# Editing a nanobody against a Rhizobiaceae cupin

The site on this cupin domain-containing protein from Rhizobiaceae poses a mixed chemical problem. Hydrophobic side chains on strands and loops lie among acidic loop residues and the amides of a helix, so a binder has to cover nonpolar surface without leaving buried polar groups unpaired.

Target sequence: MTVFSYIKDNRSEDGWMEFDPAQNGARNIIGNFSAKSRIDFTGDNVVAGEYVQAPASAIITWPFTEHAFVLEGSVTIKDLETGKSATYGVGDGWIIKQGSETEWTVTETFRKAFFLHSA

Starting nanobody: QVQLVESGGGSVQAGGSLRLSCAASGSTISDQAMAWFRQAPGKGREGVAVIFRFLSFYDAVKGRFTISQDNAKNTLYLQMNSLKPEDTAMYYCAAGSGDINRNRFLKEEGYDYWGQGTQVTVSS

Predicted starting complex, target first:
């Protein structure tokens, strides 16, 4: 398969796996950080898929560079190096560089599509 | 090509711990999706944990198991804590040599290479 489709109202319910935030860079977790990921594509140092999370917050040291867009809900991300903060809703996105530290705050069911690279 | 040899299985009382190892040869495990599966008597083989790059994922173990790898030794591990009788199974190491696509990280069909398994028995 050479085309991986993301269809707005026809998302797969298969392949979701528990995602442990503490083993993936998160600390100072507040709330019931329940998260799942579905991995749709892998390649040379790249991973792509979707992520869903219940309300929670954490400080995350990012083990990879992430290019992502919000599909559902919102997240507030504070860049701890600069102190700048923004809230990202459906259609918004970011690039977060590998090694960055952020405050990551989700207050309602949140979903993103992501593409990751780790050098 | 790829060879996977599991070890570390055995018998343990409920509440105990075991650490499984999978020595790999013929490939570099850091370049592949690596997984542990288990099969209890009379049941299908089910995915337990998957590691790929810096990401790890689990199913059906609720924080009791930790998958990890030692790239210098080309060895995959499964640390199993708080073992229960329902964890009794043959445990298999598996490697995906190519692309792991949607819905295959939890499924046998996503993995090309398999060890012969190591038995874990948990008594109450």

Every structure and binding effect described here is computed, not measured. Numbering runs sequentially along each chain and follows no antibody scheme.

The starting binder makes contact mainly through CDR2. Its Leu55 lies against target Val47, Phe64 and Leu116, its Phe57 covers target Met17, Phe19, Ser37 and Ile39, and its Tyr58 hydrogen-bonds to target Glu18 and Gln23. Each mutant is built from and compared with the reference, the best design so far, which is initially this starting sequence. Residues belong to the binder unless assigned to the target.

## Ser56→Phe/Gly98→Tyr/Arg104→Lys

The Ser56→Phe/Gly98→Tyr/Arg104→Lys mutant is predicted to engage the target less strongly than the reference does. Ser56 in CDR2 only grazes target Glu18, Gln23 and Asn24, while Gly98 and Arg104 in CDR3 make no steady contact. The mutant cannot be placed reliably, and these sparse contacts do not explain why.

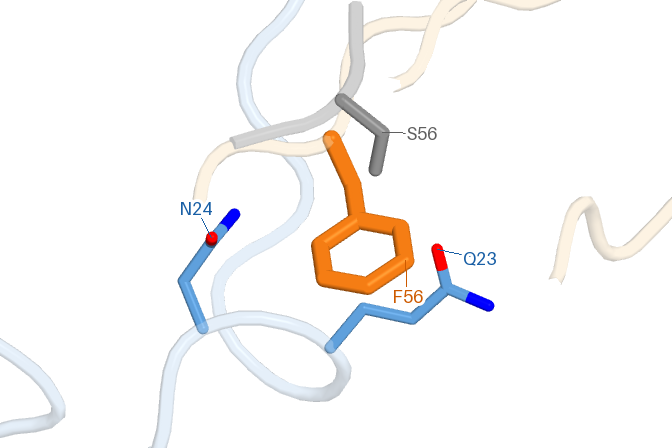
Ser56→Phe is shown with the old side chain in gray, the new one in orange, and target Gln23 and Asn24 in blue. Dashes in these pictures mark polar contacts in a single prediction; the text counts only contacts that most of the models share.

## Phe52→Leu/Leu55→Ser/Asn101→Phe

Carrying Phe52→Leu/Leu55→Ser/Asn101→Phe, the binder is expected to attach far less firmly. In the reference, Phe52 rests on target Thr42 and Val47, Leu55 covers its hydrophobic patch, and Asn101 brushes target Phe4. No dependable pose emerges for the mutant. A small, polar serine is plausibly a poor substitute for Leu55, though the other edits may contribute.

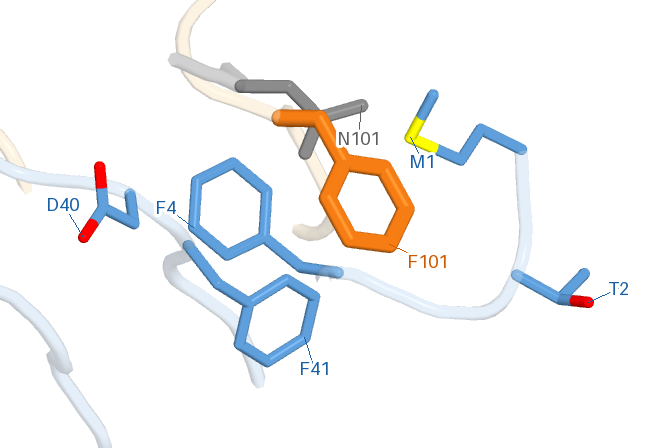
Asn101→Phe is shown with target Phe4, Asp40 and Phe41.

## Phe105→Ile/Leu106→Gly

In mutant Phe105→Ile/Leu106→Gly, predicted target binding is diminished. Both original CDR3 residues lean on target Met17, and Phe105 also reaches target Ile39. The new contacts are uncertain, but giving up a ring and a whole leucine side chain probably uncovers this nonpolar surface, and glycine may loosen the loop.

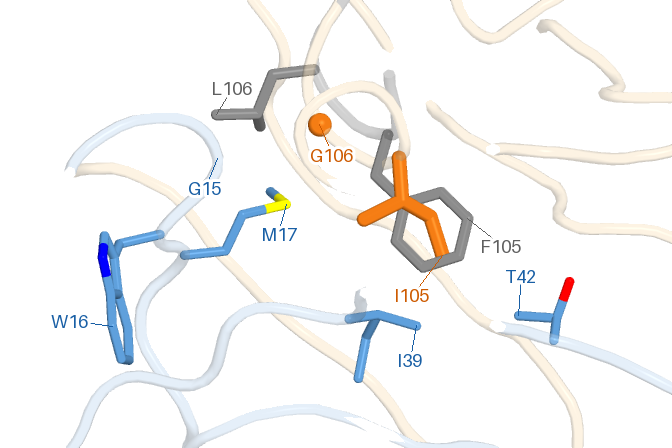
Phe105→Ile/Leu106→Gly is shown with target Trp16, Met17 and Ile39.

## Ser56→Arg/Asp99→Ser/Asn103→Tyr

The Ser56→Arg/Asp99→Ser/Asn103→Tyr mutant engages the target less strongly than the reference in the prediction. Beforehand, Ser56 makes only glancing contact, Asp99 has no steady partner, and Asn103 skims target Asp14 and Gly15. A more positive binder might seem suited to an acidic site, but no trustworthy complex results, and the cause is unresolved.

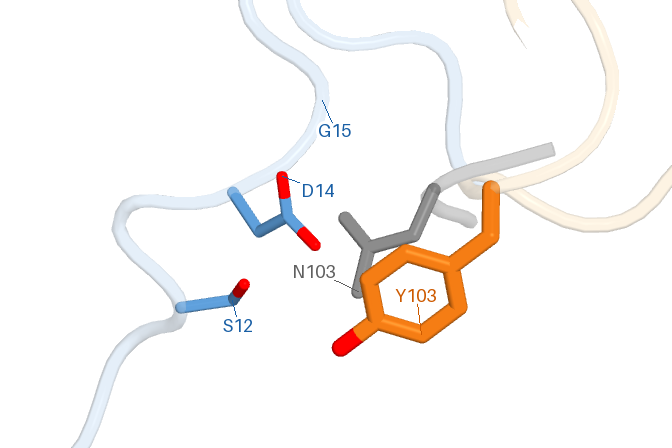
Asn103→Tyr is shown with target Ser12, Asp14 and Gly15.

## Phe52→Asp/Tyr58→Leu/Asp99→Tyr

With Phe52→Asp/Tyr58→Leu/Asp99→Tyr, the binder is predicted to attach far less firmly. Tyr58 in the reference pairs backbone to backbone with target Glu18, and both touches and hydrogen-bonds to target Gln23. Leucine lacks its ring and hydroxyl, while aspartate at 52 would bring a charge toward target Val47. Either could be costly, but the mutant's placement is too uncertain to tell. The starting design remains the reference.

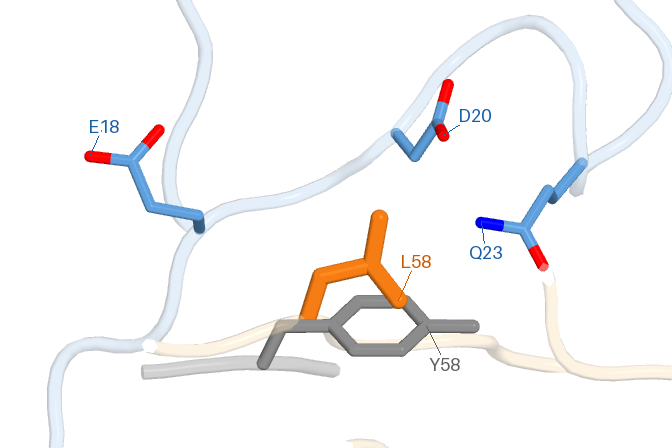
Tyr58→Leu is shown with target Glu18, Asp20 and Gln23.

## Phe52→Val/Ser56→Phe/Gly98→Tyr

In mutant Phe52→Val/Ser56→Phe/Gly98→Tyr, computed target binding is greatly enhanced. Val52 meets target Ile39, where Phe52 met target Thr42 and Val47. Phe56 lies against target Gln23 and forms a backbone hydrogen bond to target Asn24, and Tyr98 now covers target Thr42. Unedited neighbours gain too: Arg53 forms a salt bridge with target Asp44 and touches target Val47, and Phe54 reaches target Asn45.

The edits at 56 and 98 also occur in the weaker first mutant, so the difference lies in adding Val52, keeping Arg104, or both. One reading is that the smaller valine frees room for Arg53 and Tyr98, which take over the old ring's partners. All three edits pass into the new reference.

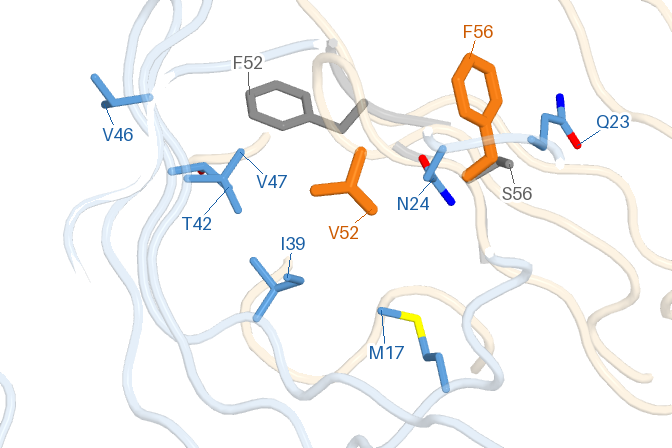
Phe52→Val/Ser56→Phe is shown with target Gln23, Asn24, Ile39, Thr42 and Val47.

## Tyr98→Phe/Asn103→Lys

The Tyr98→Phe/Asn103→Lys mutant is modelled as engaging the target less strongly than the reference does. Phe98 keeps the contact with target Thr42. Where Asn103 only skirts the surface, Lys103 forms a salt bridge with target Asp40 but also approaches the positive target Arg38. Repulsion may outweigh the new pairing, although the missing hydroxyl at 98 could matter too.

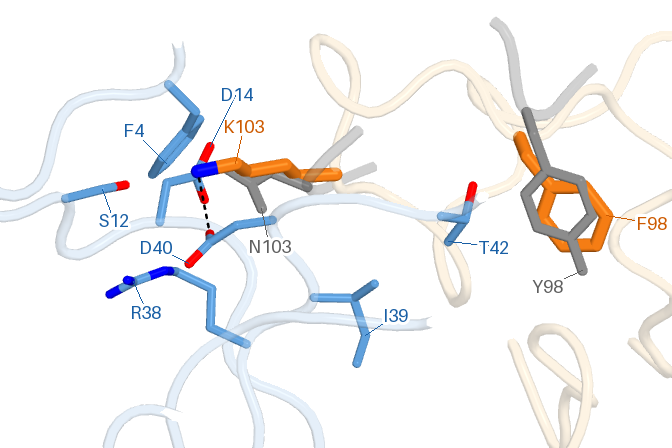
Tyr98→Phe/Asn103→Lys is shown with target Arg38, Asp40 and Thr42.

## Gln32→Tyr/Ile100→Val/Asp112→Ala

Carrying Gln32→Tyr/Ile100→Val/Asp112→Ala, the binder is expected to attach with about equal firmness. None of these CDR1 and CDR3 positions holds a steady target contact before or after, which fits a neutral result. The edits are not kept.

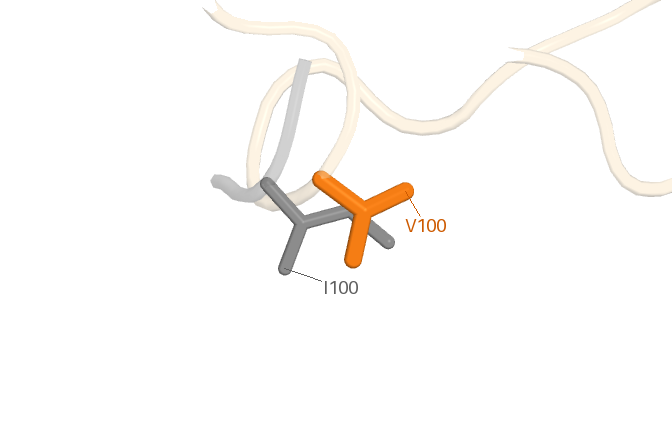
Ile100→Val is shown with no target residue close enough to draw.

## Val52→Asn/Phe54→Met

In mutant Val52→Asn/Phe54→Met, predicted target binding is sharply diminished. In the reference, Val52 touches target Ile39, and Phe54 nestles among target Asn45, Val46, Val47, Phe64, Leu116, His117 and Ser118. The mutant has no reliable pose. Flexible methionine may fill that space less well than a flat ring, and asparagine puts an amide beside a hydrocarbon, but the two effects cannot be separated.

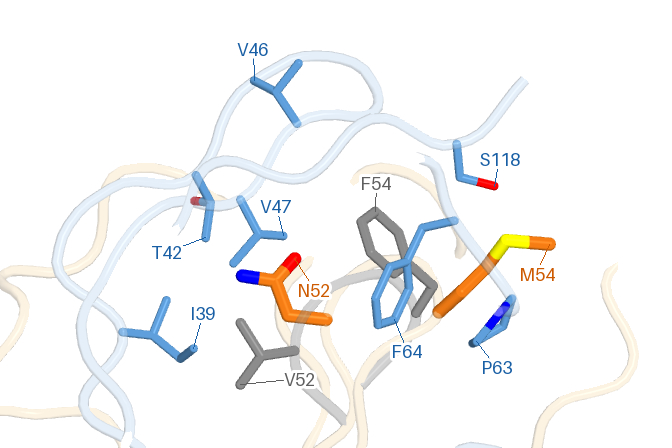
Val52→Asn/Phe54→Met is shown with target Ile39, Val46, Val47, Phe64 and Ser118.

## Leu55→Ile/Asn103→Val

The Leu55→Ile/Asn103→Val mutant is predicted to engage the target less strongly than the reference does. Ile55 keeps target Val47 and Leu116 but trades target Phe64 for Phe19, while Val103 stays marginal. Phe56 gains a backbone hydrogen bond with target Asp20 and contact with target Asn24. Arg53 reaches target Thr42 but loses its salt bridge, and Tyr58 no longer packs against target Gln23. Isoleucine branches nearer the backbone and may shift the loop at a net cost.

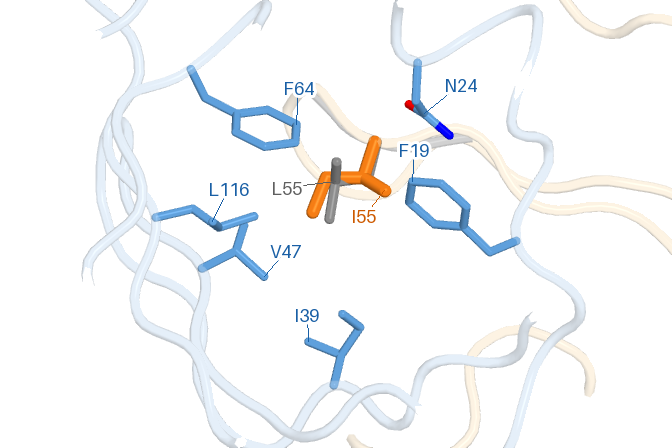
Leu55→Ile is shown with target Phe19, Val47, Phe64 and Leu116.

## Leu55→Ala/Tyr58→Leu/Tyr98→Ile

With Leu55→Ala/Tyr58→Leu/Tyr98→Ile, the binder is expected to attach far less firmly. The edits affect Leu55 on its hydrophobic patch, Tyr58 along target Glu18, Asp20 and Gln23, and Tyr98 on target Thr42. The resulting geometry is uncertain. Alanine is probably too short to replace leucine, and both mutants containing Leu58 fare badly, though neither isolates it.

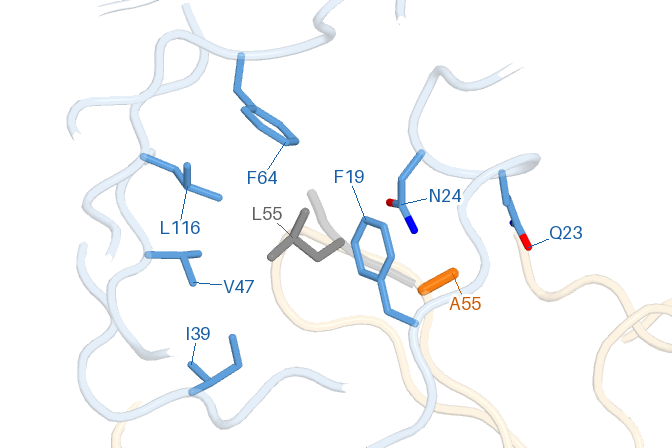
Leu55→Ala, laid onto the earlier design's pose, is shown with target Val47, Phe64 and Leu116.

## Arg53→Asn/Phe54→Ala/Asp59→Tyr

In mutant Arg53→Asn/Phe54→Ala/Asp59→Tyr, computed target binding is greatly diminished. Arg53 in the reference pairs with target Asp44 and hydrogen-bonds to the backbone of target Gly43, while Asp59 sits near the like-charged target Glu18. No convincing complex is found for the mutant. Any relief from removing that acid is presumably overwhelmed by losing the arginine's charge and the Phe54 ring.

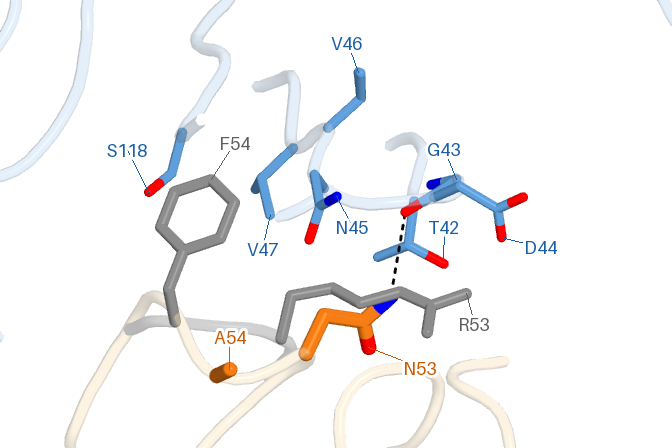
Arg53→Asn/Phe54→Ala is shown with target Gly43, Asp44, Asn45 and Val47.

## Leu55→Ile/Phe56→Ile

The Leu55→Ile/Phe56→Ile mutant is modelled as engaging the target less strongly than the reference does. Ile55 again exchanges target Phe64 for Phe19. Ile56 retains the backbone hydrogen bond to target Asn24 but loses the ring's contact with target Gln23. The recurring exchange suggests that leucine's shape suits position 55 better, although isoleucine is never tested alone.

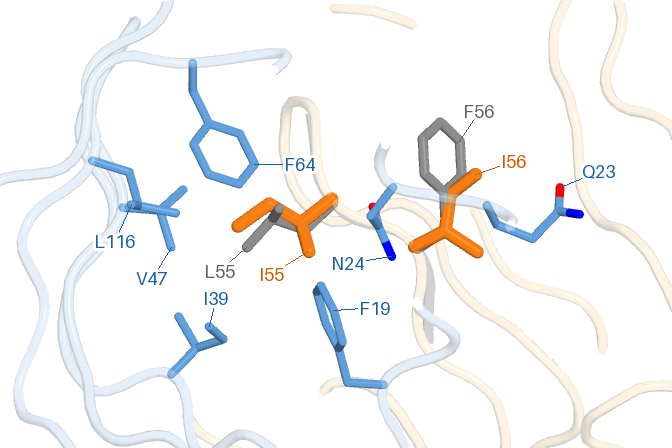
Leu55→Ile/Phe56→Ile is shown with target Phe19, Gln23, Asn24 and Phe64.

## Gln32→Tyr/Ala33→Ile

Carrying Gln32→Tyr/Ala33→Ile, the binder is predicted to attach more firmly. Neither CDR1 position touches the target steadily, before or after. Elsewhere, framework Ala60 gains a backbone hydrogen bond to target Glu18, and Phe56 loses its bond to target Asn24, an exchange that does not clearly explain the gain. Tyr32 also appears in the neutral mutant, which points toward Ile33 without isolating it. Its extra bulk may brace the binding loops from within. Both edits join the reference.

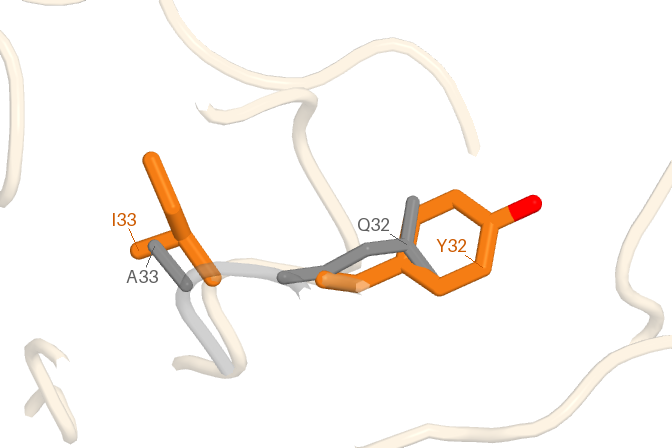
Gln32→Tyr/Ala33→Ile is shown with no target residue near enough to draw.

## Phe54→Tyr/Asp59→Phe/Tyr98→Ile

In mutant Phe54→Tyr/Asp59→Phe/Tyr98→Ile, predicted target binding is severely diminished. Whereas Phe54 is extensively packed, Tyr54 merely grazes target Asn24 and Ser118. Phe59 hardly reaches target Glu18, and Ile98 replaces packing on target Thr42 with a backbone hydrogen bond. Leu55 and Phe56 pick up target Asn24, but Leu55 leaves target Val47, Arg53 loses its salt bridge, and Arg102 nears the like-charged target Arg38. The added hydroxyl at 54 may fit poorly in a largely nonpolar space and displace CDR2, though the other edits could share the blame. None is kept.

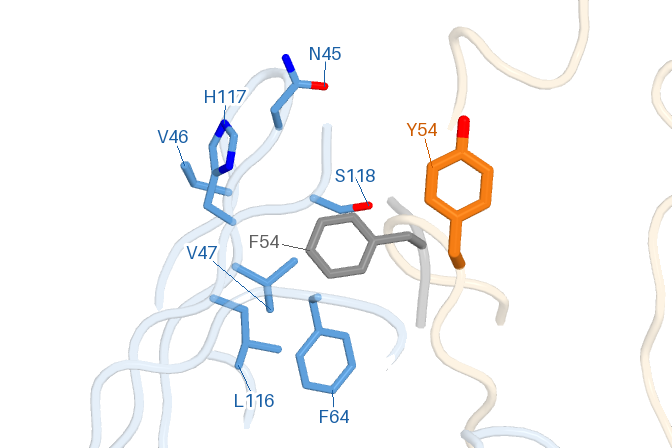
Phe54→Tyr is shown with target Asn45, Val47, Phe64, Leu116 and Ser118.

## The final design and what the target wants

The best design overall carries Gln32→Tyr/Ala33→Ile/Phe52→Val/Ser56→Phe/Gly98→Tyr. It is predicted to bind far more strongly than the start, with a confidently modelled interface.

Final sequence: QVQLVESGGGSVQAGGSLRLSCAASGSTISDYIMAWFRQAPGKGREGVAVIVRFLFFYDAVKGRFTISQDNAKNTLYLQMNSLKPEDTAMYYCAAGSYDINRNRFLKEEGYDYWGQGTQVTVSS

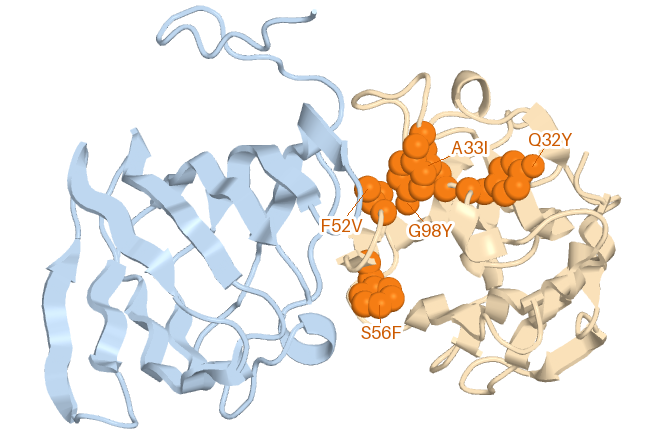
The whole final complex is shown with the target in pale blue, the binder in pale orange, and side chains that differ from the start as orange spheres.

The predictions favor an interface carried by a hydrophobic CDR2: phenylalanine at 54 and leucine at 55 against target Val47, Phe64 and Leu116, with the unedited Phe57 over target Met17, Phe19 and Ile39. Around this core they favor arginine at 53 for target Asp44, aromatic rings at 56 and 58 beside target Gln23, and backbone hydrogen bonding with target Glu18. A small nonpolar residue at 52 works in combination with Phe56 and Tyr98. Large hydrophobic residues at 105 and 106 cover target Met17, and the Tyr32 and Ile33 pair appears to help indirectly.

The predictions disfavor mutants that replace Phe54, shorten or rebranch Leu55, put a polar residue at 52, remove the ring at 58, trim 105 and 106, or bring positive charge near target Arg38. Because every mutant combines edits, these preferences for individual positions remain inferences.